Interviewer: The target is a Rieske 2Fe-2S domain-containing protein from Armatimonadota.

Target sequence: MPFSQTEIALKSVNLGSIQQIPPGEGREFAVDGELIAIFHSRNGKTYATQALCPHRQAPLADGLLGGATLQCPYHAWKFDLETGRKLGDDACELDTYAVNLTAAGEIILTL

Starting minibinder: QLSKEERKKILSMSEEEAKKRYKEYKRLKRKYTEKYTFEELQEVLKPLQSEAYLIIFSLKYRRLLRLQ

The two are predicted to dock like this:
């Protein structure tokens, strides 16, 4: 199983200080050819999702953030950042990623 | 998909103008998020969102067109 485990192995990437993202905002990062949005919530948590809204590929980092709720900047679709689910129905779901802060406030993203 | 009118509005804005207006959108959004709750932001930012949508898509849509 060593080769198969290598193909599905997750990796962690340090994206730098959470201070580069003002509280209440999101920022888009390019990580190994993927675009990931990182959100610095005023609820004290950090979230990571796909960068583009599945509806019309609006950049989610430009949306409105309140707690764990993200509102897409285009048609005001709302998503629960804890689960990736769209609020109001089950029509779509965001890819989410594990993200944590170190004690020094550095963003550790796991893909 | 975008309507013909939305596409025309998006493409009529130069990339330089779109970048300038995008910076102003980000400044206003940050100012309001410091002042209002999330529920209040939805109402206060409604007029700004339609303009913000056009600005944001002007920057992103041009790149998507080149990829398609």

Designer: Every structure and binding change here is a computational prediction, not an observation.

Interviewer: The first step is L41R. Binder L41, in helix 3, has no steady target contact. Is binding predicted to be lost?

Designer: No, it's roughly preserved, though the variant's placement is too uncertain to say what arginine touches. The starting design remains our template, the best so far.

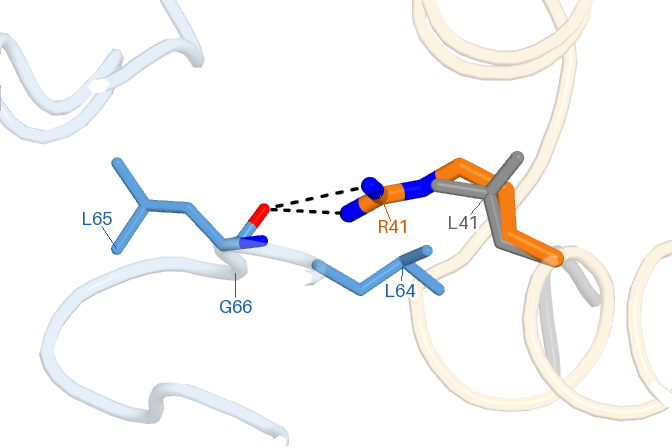
L41R near target L64, L65 and G66, with the old side chain gray, the new one orange and target residues blue. In every panel, a dashed line is a polar contact in that particular model; the description keeps to bonds found in a majority of the models.

Interviewer: Next are Y22L, F38K and Y53V. Y22 hydrogen-bonds to target D62, F38 covers target L64, L65, G66, T69 and Q71, and Y53 meets target Y74. Tighter or looser?

Designer: Looser, by prediction, with no reliable pose. Losing aromatic surface may be costly, but we can't single out one mutation.

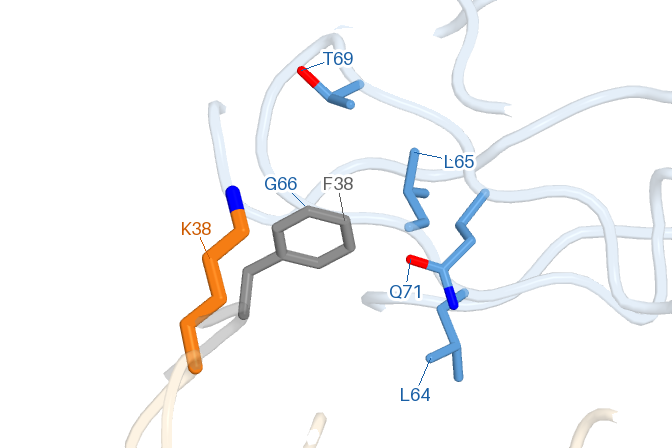
F38K overlaid on the template's pose, beside target L64, L65, G66, T69 and Q71.

Interviewer: F57 rests on target A58, while K60 has no steady partner. If we swap in F57Y and K60E, does the binder hold on differently?

Designer: Not really; the prediction is about the same, so the template stays. Binder Y57 and I56 meet target Y74, and E60 only grazes target P59 and Y74. The changes may simply trade comparable contacts.

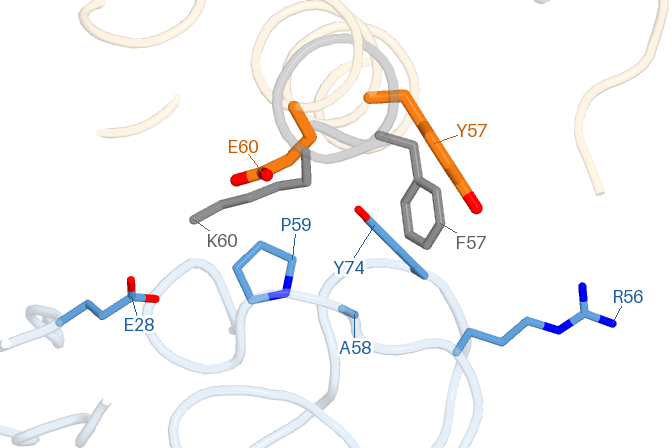
F57Y and K60E with target E28, R56, A58, P59 and Y74.

Interviewer: T33, in helix 2, brushes target R42, and I56 lies against target P59 and D62. Are T33I and I56Y bad news?

Designer: Yes, predicted binding suffers. Tyrosine might crowd the space isoleucine fills, but the pose is uncertain and T33I could also be responsible.

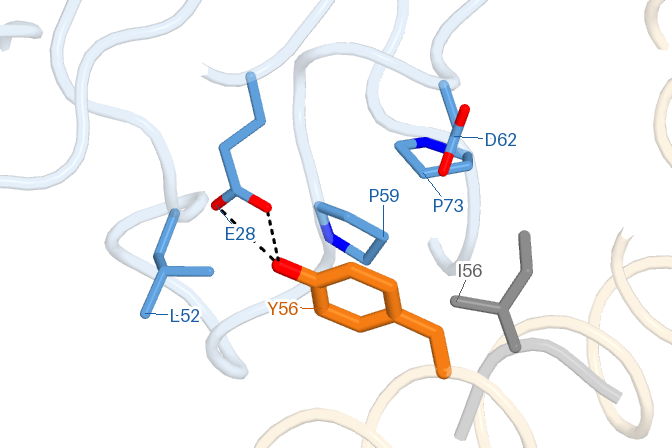
I56Y with target E28, L52, P59, D62 and P73.

Interviewer: Now F38Q and Q42R. F38 covers the target patch around L64, and Q42 touches and hydrogen-bonds to target Q71. Is binding lost?

Designer: Yes, it's predicted to decline, and no dependable pose emerges. A polar residue again replaces the ring at 38, a plausible cause, though Q42R confounds it.

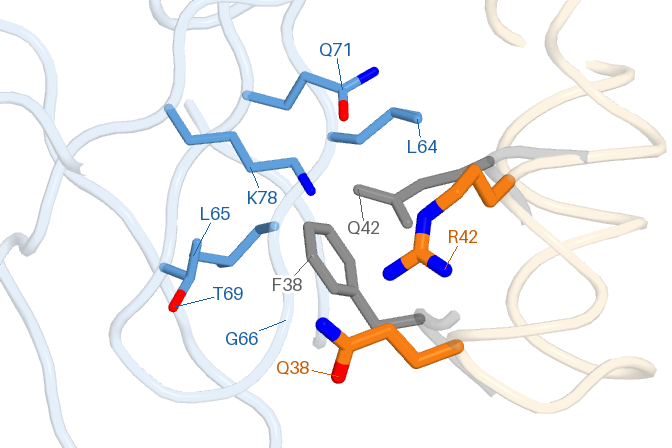
F38Q and Q42R overlaid on the template's pose, beside target L64, L65, G66, T69, Q71 and K78.

Interviewer: K29 hydrogen-bonds to the target backbone at D62 and G63 and leans on target L64; T33 skims target R42. Do K29Q and T33A bind more tightly or more loosely?

Designer: Neither; predicted binding is similar, and the template stands. Without a trustworthy pose, I can't explain why replacing that lysine costs so little.

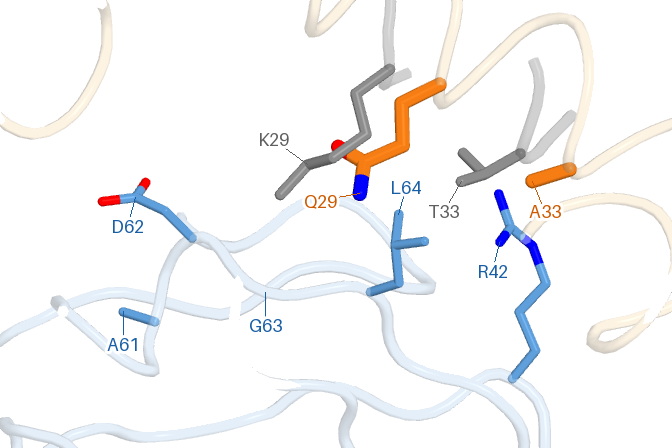
K29Q and T33A with target R42, A61, D62, G63 and L64.

Interviewer: Neither A52 nor K60, both in helix 3, has a steady target contact. Do A52F and K60R change the hold?

Designer: Yes, it's predicted to hold on better, and this becomes the template. R60 forms a salt bridge with target E28 and lies against target P59, while F52 just brushes target D62. Binder T33 gains a hydrogen bond to target R42, though binder Q1 and Y25 lose theirs. Arginine's reach toward an acid may help, but the mutations share the credit.

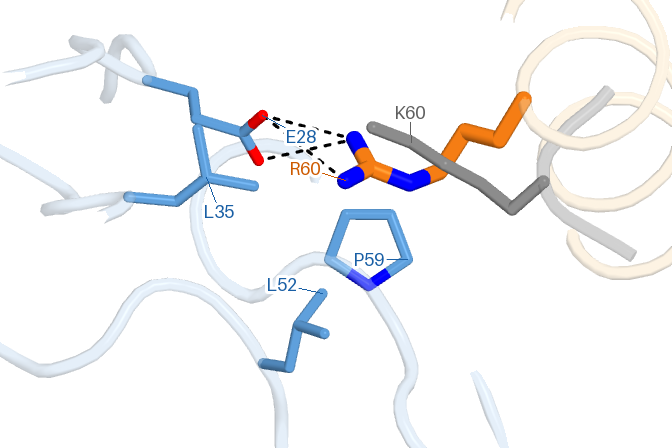
K60R with target E28, L35, L52 and P59.

Interviewer: Q42V removes the glutamine that hydrogen-bonds to target Q71. Is that bad news?

Designer: No, predicted binding rises, and we keep it. Valine still touches target Q71, and binder L45 settles against target L64. A compact nonpolar side chain probably suits this spot because an exposed hydrogen bond gains little over bonding with water.

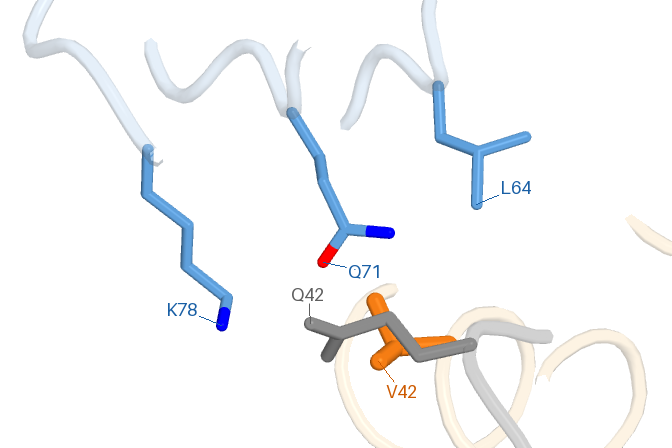
Q42V with target L64, Q71 and K78.

Interviewer: S3, in the binder's opening loop, has no steady target contact. Is binding lost with S3T?

Designer: Yes, the prediction declines, so serine stays. Threonine finds no steady partner either, and the contacts don't explain the drop.

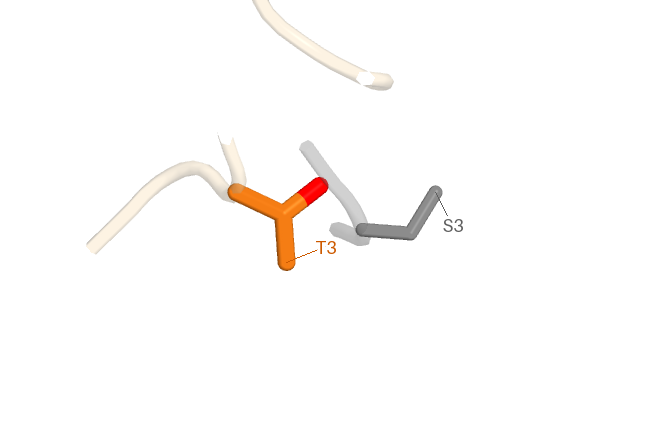
S3T, with no target residue close enough to draw.

Interviewer: In this template, F38 spans target L64, L65, G66, T69, Q71 and K78. Is F38I tighter or looser?

Designer: Looser, the model predicts. Isoleucine reaches only target L64 and T69. Binder L41 also loses target L64, and binder Q49 loses a hydrogen bond to the backbone of target Y74. Being hydrophobic seems insufficient: this patch probably needs a broad ring, which fits the lysine and glutamine variants too.

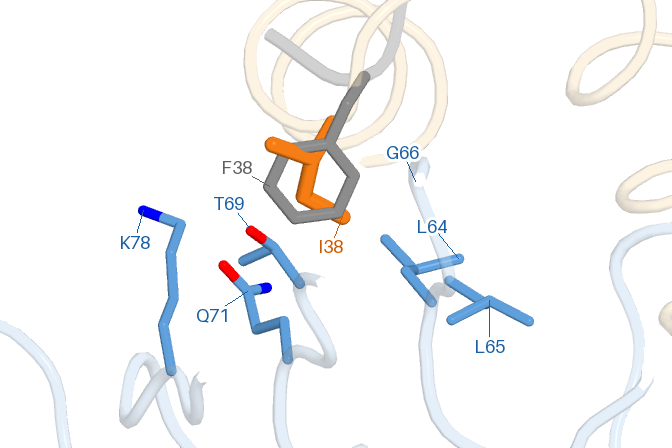
F38I with target L64, L65, G66, T69, Q71 and K78.

Interviewer: L45, in helix 3, sits against target L64. If we swap in L45M, does anything change?

Designer: Yes, the predicted hold improves, giving a new template. Methionine keeps that contact, and its flexibility may let the helices settle differently. Binder Y25 and K29 gain hydrogen bonds to the target backbone at D62 and A61, respectively, and K29 leans on target D62. The R60 salt bridge and hydrogen bonds from binder T33 and Q49 disappear, so those seem dispensable.

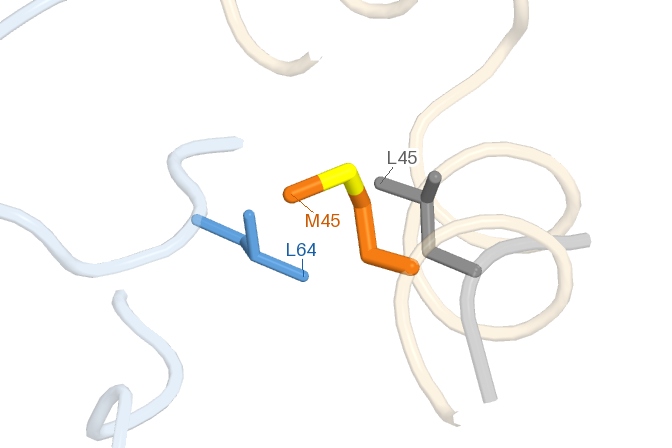
L45M beside target L64.

Interviewer: Q1 now has no steady partner, and I56 touches target P59 and Y74. Are Q1G and I56L bad news?

Designer: Yes, predicted binding suffers badly. G1 grazes target R56, and L56 keeps target P59 but trades Y74 for D62. Binder K29 and F52 stop packing against target D62, and T33 leaves target G24, although R60 regains its salt bridge. Leucine's different branching may disturb the fit, but it isn't tested alone.

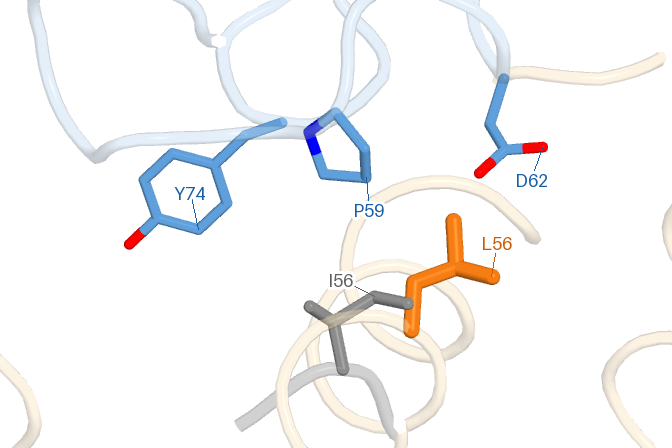
I56L with target P59, D62 and Y74.

Interviewer: Now Q49A with I56L. Q49 touches target L64 and P73 and hydrogen-bonds to target Q71; I56 meets target P59 and Y74. Is binding lost?

Designer: Yes, it's predicted to fall. A49 has no steady contact, while L56 spreads across target P59, D62, P73 and Y74. R60 bridges to target E28, but Y25 and K29 lose their recently gained bonds. Wider contact at one position apparently needn't improve the whole fit.

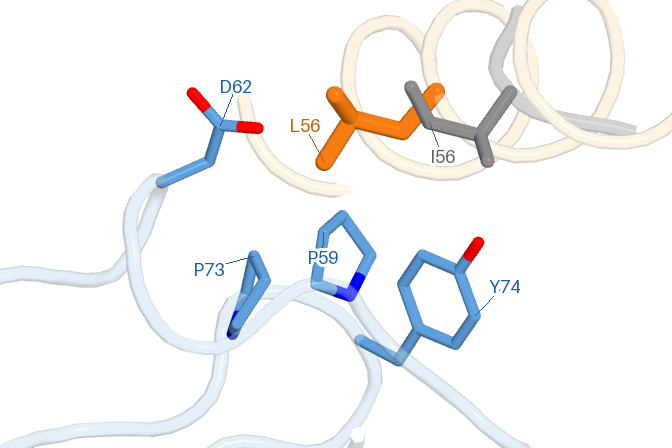
I56L with target P59, D62, P73 and Y74.

Interviewer: Pair Q49A, which removes those contacts with target L64, Q71 and P73, with S50E, where serine has no steady partner. Tighter or looser?

Designer: Much looser, by prediction. A49 hardly reaches target P73, and E50 finds no steady contact. Binder K29, T33 and F52 lose packing against target D62, G24 and Y74, respectively, though R60's bridge returns. The helices may shift, but I can't say which mutation drives it.

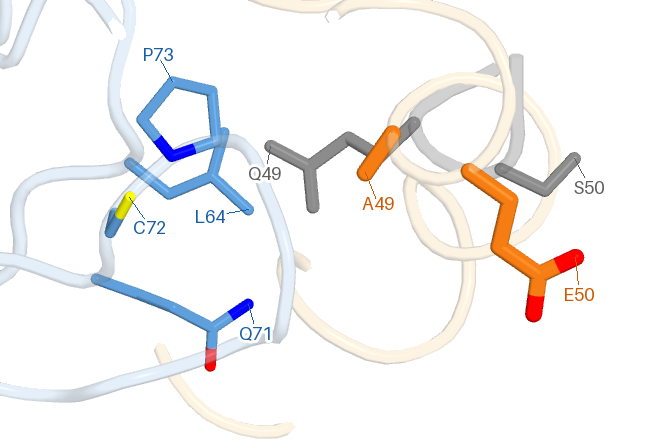
Q49A and S50E with target L64, Q71, C72 and P73.

Interviewer: Take Q49A, I56L and F57M together. Q49 meets target L64, Q71 and P73, I56 meets target P59 and Y74, and F57 now rests on target Y74. Any difference?

Designer: Yes, the predicted hold is far weaker. A49 skims target P73 and Y74, L56 touches target P59, D62 and P73, and M57 grazes target Q57. Salt bridges from binder E6 to target R56 and binder R60 to target E28 don't rescue it. Thinner packing around target Y74 may contribute.

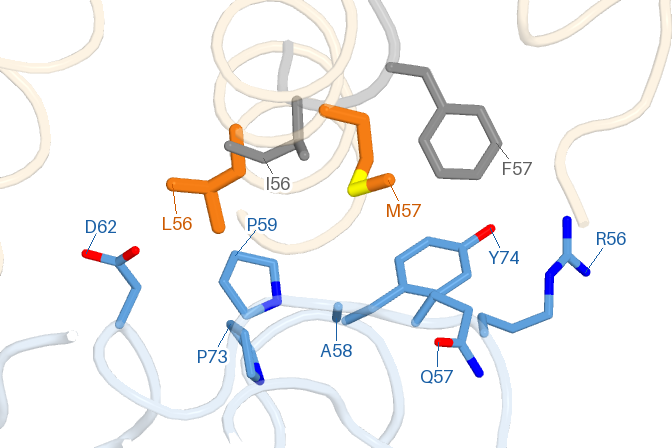
I56L and F57M with target R56, Q57, A58, P59, D62, P73 and Y74.

Interviewer: Now Q49A and F57M with R62H. Q49 and F57 start with those same contacts, and binder R62 has no steady partner. Bad news?

Designer: No, predicted binding rises, and this becomes the template. A49 nestles against target Y74, while M57 and H62 have no steady contacts. Y25 and K29 again lose their recently gained bonds, so the contacts explain little. The previous step also had Q49A and F57M, which suggests that keeping I56, adding H62, or both, makes the difference.

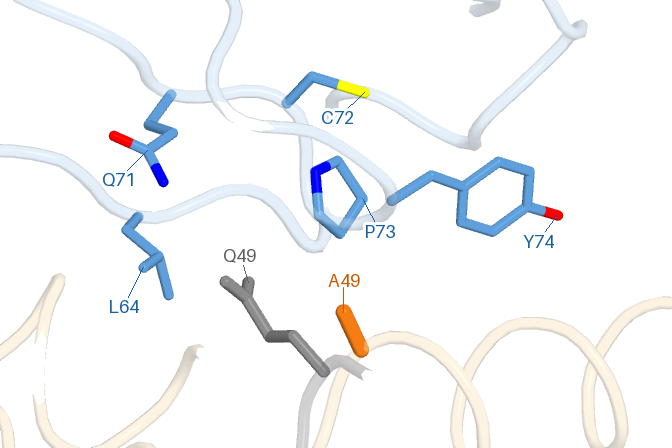
Q49A with target L64, Q71, C72, P73 and Y74.

Interviewer: Which design is best overall?

Designer: That one, carrying Q42V, L45M, Q49A, A52F, F57M, K60R and R62H. It's predicted to bind far better than the start, with a confidently modelled interface.

Final sequence: QLSKEERKKILSMSEEEAKKRYKEYKRLKRKYTEKYTFEELVEVMKPLASEFYLIIMSLRYHRLLRLQ

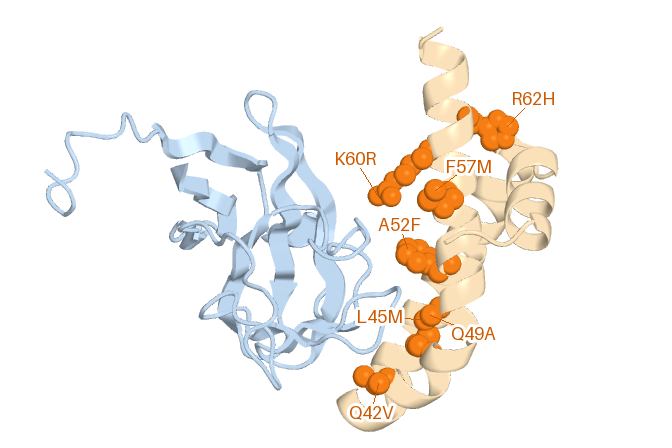
The final complex, with the target pale blue, the binder pale orange and side chains that differ from the start as orange spheres.

Interviewer: What does this target want from a binder?

Designer: The predictions favor nonpolar packing from helix 3. On the target's strands, that means a broad ring at binder 38 over L64 through G66, a compact valine at 42 against Q71, and leucine at 41 and methionine at 45 against L64. On the target's loops, binder F52 covers P59, D62, P73 and Y74, binder A49 and Y53 meet Y74, and binder I56 meets P59.

Helix 2 supplies polar contacts: Y22 to target D62, K29 to the target backbone at D62 and G63, and R30 to target E25. Binder R60 ends up hydrogen-bonded to the backbone of target Q57.

The predictions argue against smaller or polar residues at binder 38, against S3T and, less firmly because they never come alone, against S50E and leucine or tyrosine at 56. Avoid chasing salt bridges at the expense of packing: the one to target E28 returns in several variants predicted to bind worse.